# Mutations at the interface of a minibinder with arsenate reductase

A loop cysteine, with several arginines nearby, marks the site on arsenate reductase that this 64-residue minibinder is modelled to cover.

Target sequence: MTTTIYHNPNCGTSRNVLALIRNSGEEPEVIEYLKTPPSRERLVALIAAMGIPVHDLLRRKGTPYDELGLDDPKFSDDELIDLMLAHPILINRPIVETPLGTRLCRPSEAVLEILPNPQQGEFRKEDGERVVDADGRRVNESAAR

Starting binder sequence: SEEMLQELIRKILADGPDEEAIKAMAQMFDEDDDKLFLKQAAKLPPAEQAKVMEYFEKYNALGV

Modelled complex:
């Protein structure tokens, strides 16, 4: 099994995660899920593997979330999944699947917990924030407070 | 990407307030994009920085 990323190239978090995967020496399968949405069966499997509530996968900002009233707890998991398939922008990103696990990688550093290979050197996000040092070790950010 | 953010900033400065631009930011931007946007904005002359930051503040209000 190889690494797969459900990617949005317009999203900074998604770009940083893809770059972290590549800094481990892997070239992942890149699925632009807004162009090629997952099947319902695939989306269900991803959510189950992530081990999060279905509602926690929803993206609110810039999506039909508020217009659809998705804060309402009456929506079943199946209804939320159907809405994600009808409106793929509702699916938060990036989702990464590796032999070690499946995660919604927010923040980007979360991907380090499921990559099978070590980082090959220092890594900085696009904004210059160092995530991995020259020895390939995760830097402990002050945001961890 | 940096190229996309530079183009967005150029459009904001040229065209002024634009609800389509704010909506596009809301669809694309998360915390990492916010950081990159703010870094690019800080490089601008003060008058242009103020204009761009007005847009960012409107966009950020949508994410609350």
């Amino acid at each position: 099994m190889t690494t797969t990323i459900y990617h949005n190239p317009n999203c900074g978090t998604s770009r940083n995660v893809l770059a972290l995967i590549r800094n481990s020496g892997e070239e992942p399968e890149v699925i632009e899920y807004l162009k090629t949405p997952p099947s319902r069966e695939r989306l269900v499997a991803l959510i189950a593997a992530m081990g999060i509530p279905v509602h926690d996968l929803l993206r609110r900002k810039g999506t039909p979330y508020d217009e659809l009233g998705l804060d309402d707890p009456k929506f079943s998991d199946d209804e939320l999944i159907d809405l994600m398939l009808a409106h793929p922008i509702l699916i938060n990103r990036p989702i990464v699947e590796t032999p070690l696990g499946t995660r919604l990688c927010r923040p980007s550093e979360a991907v380090l917990e499921i990559l099978p290979n070590p980082q090959q050197g220092e890594f900085r996000k696009e904004d210059g924030e160092r995530v991995v040092d020259a020895d390939g070790r995760r830097v402990n950010e002050s945001a961890a407070r | 990407s940096e190229e996309m953010l530079q183009e967005l900033i150029r459009k904001i400065l040229a065209d002024g307030p634009d609800e389509e631009a704010i909506k596009a930011m809301a669809q694309m931007f998360d915390e990492d994009d916010d950081k990159l946007f703010l870094k690019q904005a800080a490089k601008l002359p003060p008058a242009e920085q103020a204009k761009v930051m007005e847009y960012f503040e409107k966009y950020n209000a949508l994410g609350v």

All structures and binding outcomes described here are computed predictions, and none has been measured in a laboratory. Each round applies one or two mutations to the best design so far, called the reference.

In the starting model, a loop between the binder's second and third helices lies against that cysteine, C11, and its neighbor T13. Helix 2 meets the target's R59, K61, G62 and R93, while helix 3 runs past the target loop spanning K125 to E129.

## Helix 3 and its surroundings

In round 1, the binder is changed by Q27A and D32G. Q27, in helix 2, rests against the target's G62 and has a backbone hydrogen bond to R93. D32, early in helix 3, lies against the target's G12 and T13, hydrogen bonds to T13, N16 and S108, and forms a salt bridge with K125. Predicted binding is impaired, and the starting design remains the reference. The variant has no reliable placement on the target. Glycine removes a well-connected carboxylate and may loosen the helix, although Q27A could also contribute.

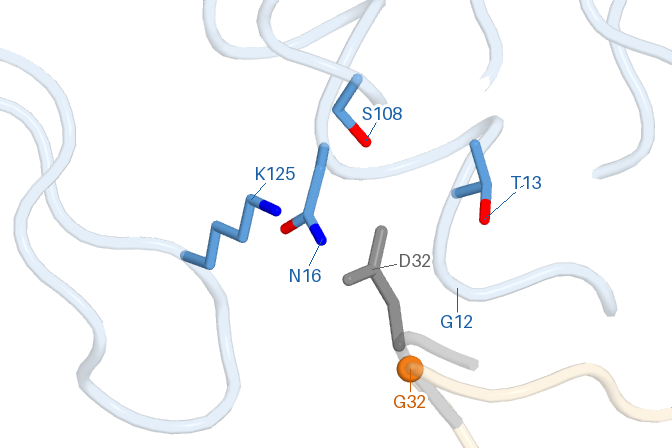
Binder mutation D32G with target residues G12, T13, N16, S108 and K125, showing the old side chain in gray, the new residue in orange and the target in blue. Throughout, dashed lines are the polar contacts of just the one model drawn; only those that persist from model to model count as bonds in the text.

Round 2 introduces L36H in helix 3, where the leucine leans on the target's E126. This yields a binder predicted to grip the target more firmly, and it becomes the reference. H36 reaches both E126 and D127. Elsewhere, binder K39 gains a salt bridge to target D127 and binder D34 gains one to target K61, while some hydrogen bonding to target T13 is lost. A polar ring probably suits this acidic loop better than leucine's hydrocarbon does.

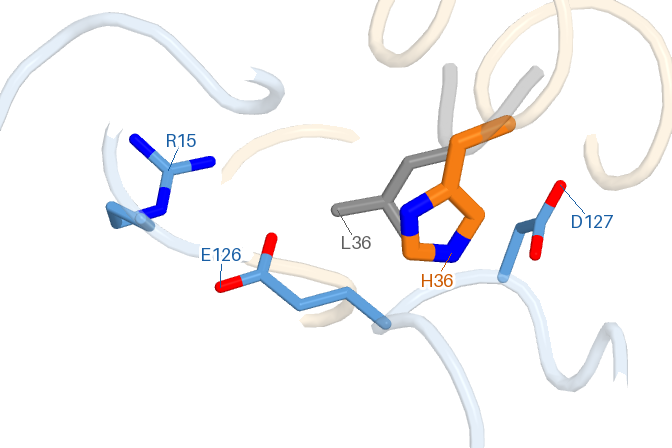
Binder mutation L36H with target residues R15, E126 and D127.

Round 3 tests N60E in the binder's C-terminal loop, where the asparagine only grazes the target's K61. The model suggests that affinity stays about where it was, and the mutation is not kept. E60 finds no lasting partner, although the backbone of binder F29 gains a hydrogen bond to K61. A negative charge near a lysine seems to offer little when the two do not pair.

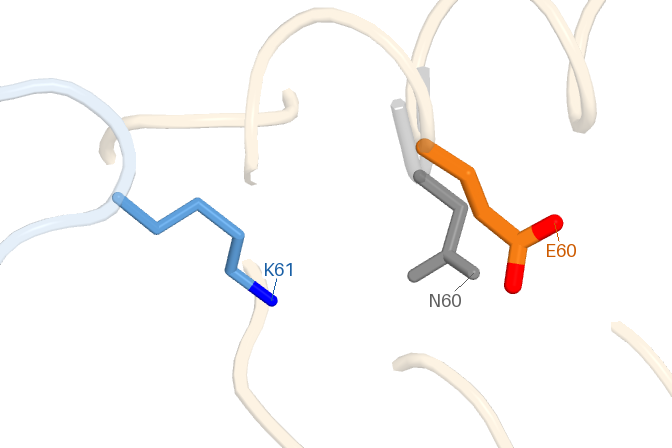
Binder mutation N60E with target residue K61.

In round 4, the binder is changed by D32N alone. In the reference, D32 contacts the target's T13, hydrogen bonds to N16 and S108, and pairs with K125. What follows for predicted binding is a large impairment, so D32 stays. No dependable bound arrangement emerges. Asparagine keeps nearly the same size and shape but is neutral, which points to the negative charge as the important property.

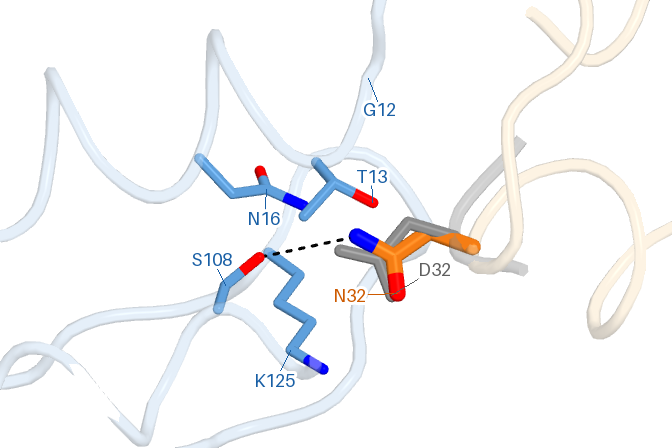
Binder mutation D32N with target residues G12, T13, N16, S108 and K125.

Round 5 applies D32E to the same aspartate, set among the target's T13, N16, S108 and K125. The resulting binder is expected to hold the target more firmly and becomes the reference. E32 keeps those partners and adds a hydrogen bond to the backbone of S108. The extra methylene apparently gives the carboxylate useful reach, enough to outweigh its new proximity to the target's negatively charged E109.

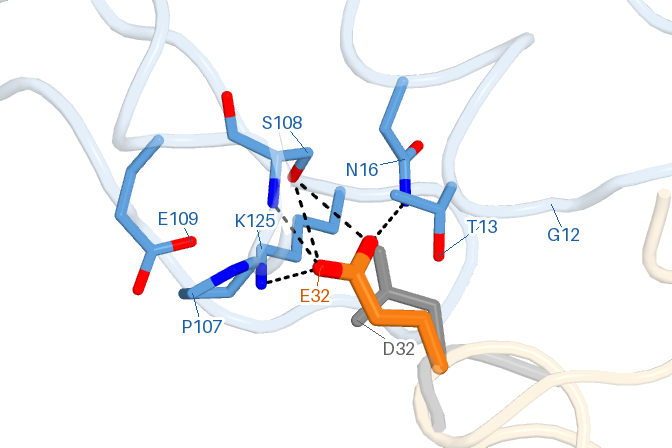
Binder mutation D32E with target residues including T13, N16, S108, E109 and K125.

## The flanks at target K61 and D127

Round 6 combines A26F in helix 2 with F29L in the following loop. Both original residues hydrogen bond through their backbones to the target's R59. The model suggests that the pair leaves affinity higher than before, and both mutations are carried forward. The backbones of F26 and L29 now bond to the target's K61, as does binder N60. Binder Q27 and M28 lose their backbone bonds to target R93. Because the new bonds at 26 and 29 use the main chain, the gain may come from a reseating of this segment. Neither mutation can be credited alone.

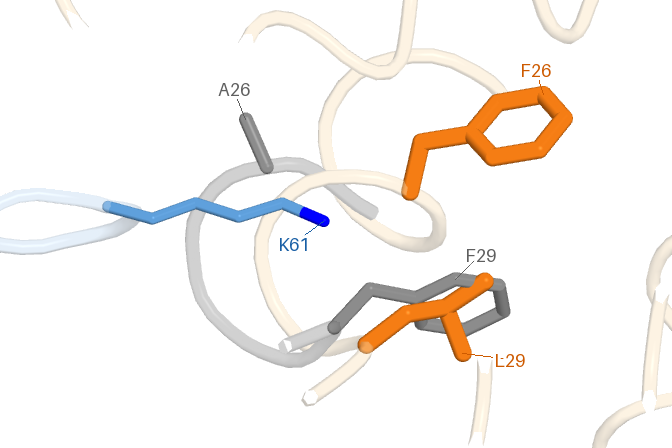
Binder mutations A26F and F29L with target residue K61, the old binder overlaid on the new pose.

In round 7, the binder is changed by H36L and Q49R. H36 lies against the target's E126 and D127, whereas Q49, in helix 4, has no persistent target contact. Computed binding weakens, and the reference stands. L36 still touches both acidic residues and R49 finds no partner, but the salt bridges from binder K39 to target D127 and from binder D34 to target K61 disappear. Since H36L reverses round 2, losing the histidine is the likelier cause.

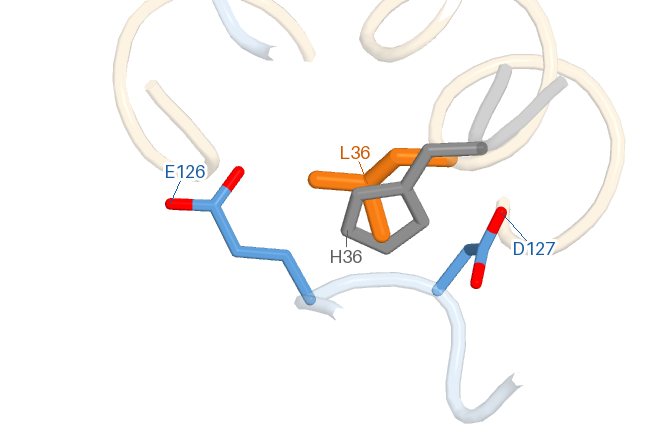
Binder mutation H36L with target residues E126 and D127.

Round 8 pairs F26Y with H36K. The backbone of F26 bonds to the target's K61, and H36 rests on E126 and D127. The pair yields a binder predicted to grip far less firmly, and it is discarded. Y26 only brushes K61, while K36 keeps the histidine's neighbors and adds a salt bridge to E126. The lost backbone bond may matter, but the contacts do not readily explain so large a drop. An added salt bridge is evidently no guarantee of a better design.

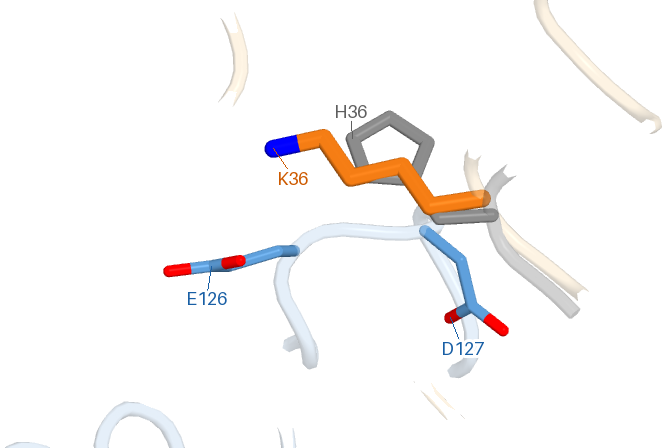
Binder mutation H36K with target residues E126 and D127.

## The cysteine loop, helix 3 and the binder's tail

Round 9 introduces E31K and V64Q. E31, at the start of helix 3, forms a salt bridge with the target's R106, and the terminal V64 has only a glancing contact with R60. The model suggests that these mutations leave affinity much lower, and neither is kept. The variant cannot be placed with confidence. Putting lysine opposite an arginine would turn attraction into repulsion, making E31K the more plausible cause, although it is not tested alone.

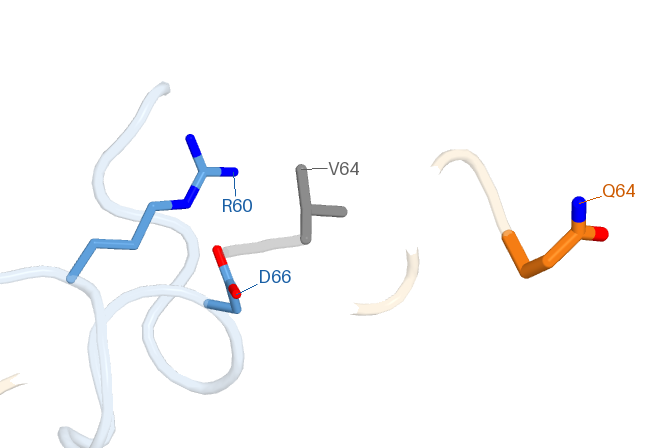
Binder mutation V64Q with target residues R60 and D66, overlaid on the reference pose.

In round 10, the binder is changed by D30E and V64N. D30 sits against the target's C11, hydrogen bonds to T13, and forms salt bridges with R59, R93 and R106. V64 merely skims the target's R60. Predicted binding is severely impaired, leaving the reference unchanged. No convincing complex forms in the model. Glutamate preserves the charge, so its extra length may fit poorly among the arginines, in contrast to position 32. A contribution from V64N cannot be excluded.

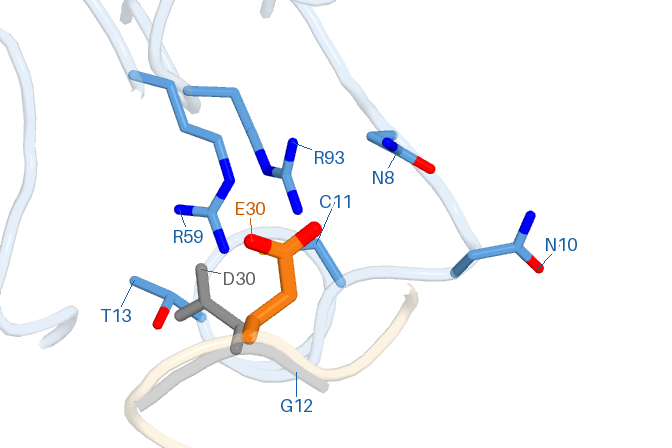
Binder mutation D30E with target residues including C11, T13, R59 and R93, overlaid on the reference pose.

Round 11 applies K35H and H36G to helix 3. K35 lies near the like charge of the target's K125, and H36 contacts E126 and D127. The resulting binder is expected to hold the target far less firmly and is dropped. Its position on the target is uncertain. Glycine removes the ring that meets the acidic loop and tends to destabilize helices, which could outweigh any relief of repulsion at position 35. The two effects are not separated.

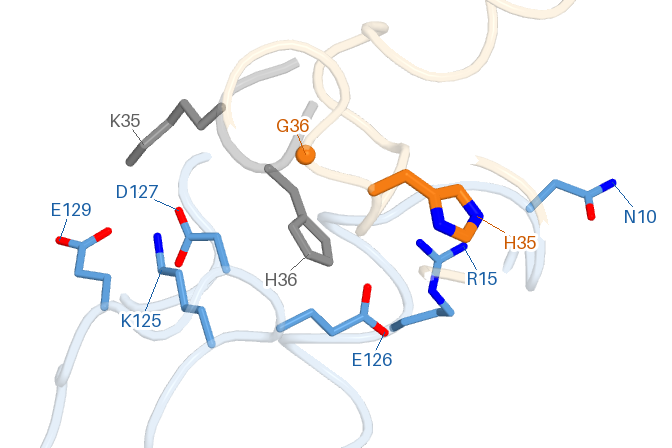
Binder mutations K35H and H36G with target residues including K125, E126, D127 and E129, overlaid on the reference pose.

Round 12 combines D30W and K39Y. D30 engages the arginines around the target's C11, while K39 pairs with the side chain of target D127 and hydrogen bonds to its backbone. The model puts affinity far below that of the reference, which is retained. No trustworthy pose is found. Both mutations remove a complementary charge, and tryptophan is probably too bulky for the aspartate's place, so either or both could be responsible.

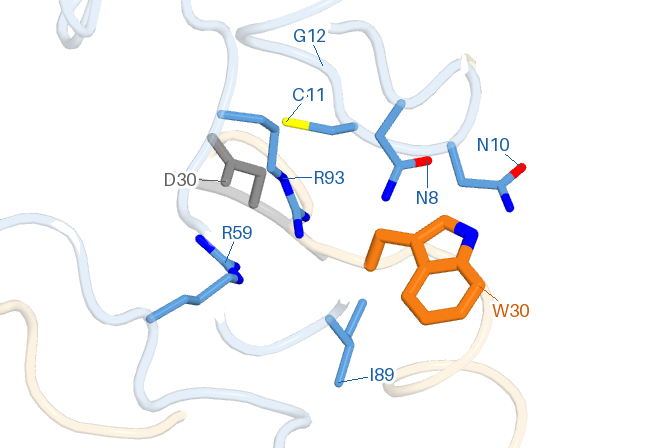
Binder mutation D30W with target residues including C11, R59, I89 and R93, overlaid on the reference pose.

In round 13, the binder is changed by D30S alone, replacing the side chain that meets the target's C11, T13, R59, R93 and R106. A large predicted impairment follows, and D30 stays. The model again settles on no clear binding mode. Serine is small and can still hydrogen bond, so crowding is an unlikely explanation. The arginine cluster appears to require a negative charge.

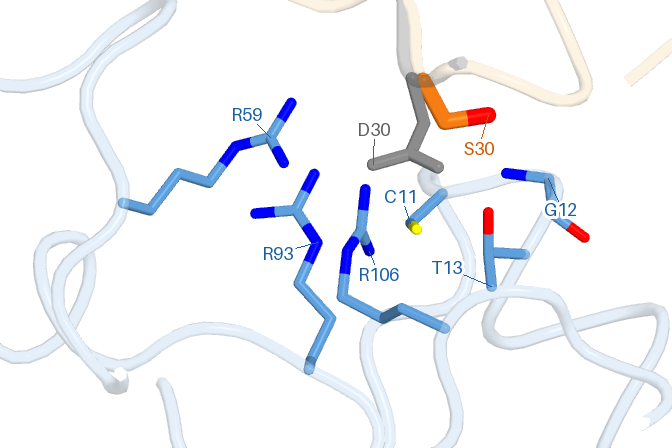
Binder mutation D30S with target residues including C11, T13, R59, R93 and R106, overlaid on the reference pose.

## The binder's tail and the acidic start of helix 3

Round 14 introduces D34S and G63A. D34, in helix 3, forms a salt bridge with the target's K61, and G63, in the tail, lightly touches R60 and D66. The pair yields a binder predicted to grip more firmly, and both mutations enter the reference. S34 makes only marginal contact with K61, and A63 has no stable partner, so the contacts do not explain the gain. Less repulsion within the binder's acidic stretch or a less flexible tail might contribute.

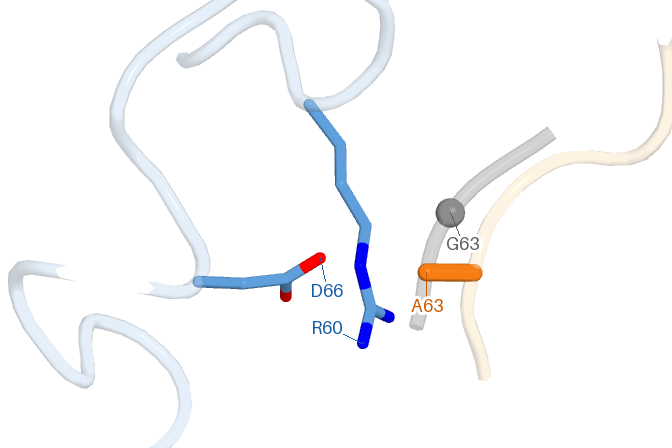
Binder mutation G63A with target residues R60 and D66.

Round 15 tests A61G and L62K in the tail. A61 has no regular contact with the target, and L62 just reaches its K61. The model suggests that affinity is essentially unchanged, so the reference stands. Neither new residue engages the target consistently, which fits a minor role for these side chains.

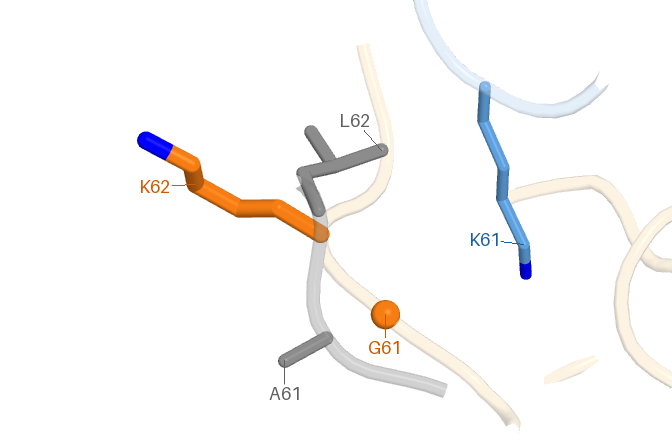
Binder mutations A61G and L62K with target residue K61.

In round 16, the binder is changed by E31N and E32Q. E31 pairs with the target's R106, while E32 pairs with K125 and hydrogen bonds to N16 and S108. Computed binding falls sharply, and both glutamates are retained. The variant lacks a well-defined pose. Amides can hydrogen bond but cannot form salt bridges, so the result agrees with the need for charge inferred from D32N, though each mutation's share is unknown.

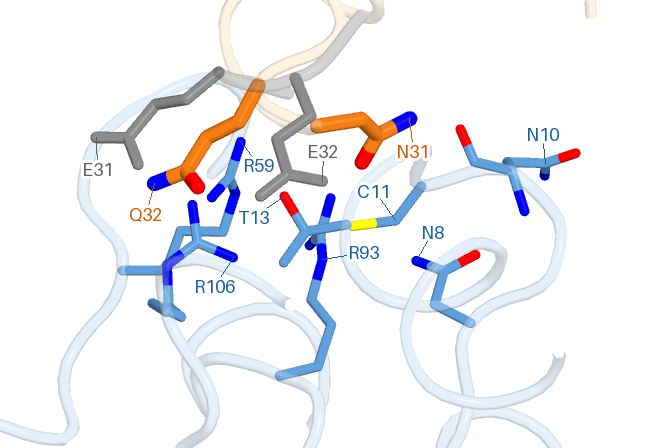
Binder mutations E31N and E32Q with target residues including C11, T13, R59, R93 and R106, overlaid on the reference pose.

Round 17 pairs E31K with A63S. E31 bridges to the target's R106, and A63 makes no sustained contact. This yields a binder predicted to grip far less firmly, and it is not kept. The model offers no reliable complex. E31K has now accompanied a large loss alongside two different tail mutations, strengthening the inference that charge reversal near R106 is responsible.

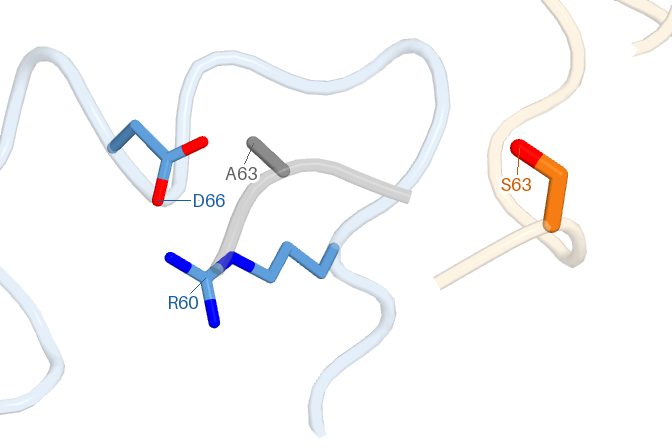
Binder mutation A63S with target residues R60 and D66, overlaid on the reference pose.

## The whole interface

The best design is the reference set in round 14, carrying A26F, F29L, D32E, D34S, L36H and G63A. It is predicted to bind far better than the starting design, and its interface is modelled with confidence.

Final binder sequence: SEEMLQELIRKILADGPDEEAIKAMFQMLDEEDSKHFLKQAAKLPPAEQAKVMEYFEKYNALAV

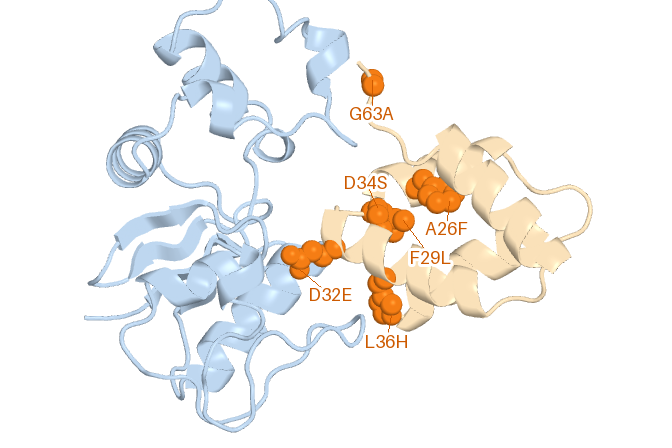
The final complex, with the target in pale blue, the binder in pale orange and side chains that differ from the start as orange spheres.

The predictions favor a run of acidic binder residues facing the basic surroundings of the target's C11. Position 30 is best served by aspartate, which meets R59, R93 and R106 together. Position 31 appears to need a negative charge for R106. Position 32 favors glutamate over aspartate, probably because it reaches the backbone of S108 while keeping N16 and K125. Binder D33 also pairs with target R15, although no round tests it.

On one flank, the predictions favor histidine over leucine at binder position 36, against the target's E126 and D127, with binder K35 and K39 pairing with target E129 and D127, respectively. On the other, they favor F26 and L29 together, their backbones bonded to the target's K61. Binder S34 and A63 are also preferred as a pair, for unclear reasons, while positions 61 and 62 appear tolerant.

The clearest changes to avoid are those that remove the charge at binder position 30 or 32. Paired mutations also argue against a larger side chain at 30, a positive charge at 31, glycine at 32 or 36, and F26Y combined with H36K. Charge is predicted to matter most where it fits closely into the center of the site, whereas a salt bridge at the edge is a much less reliable guide.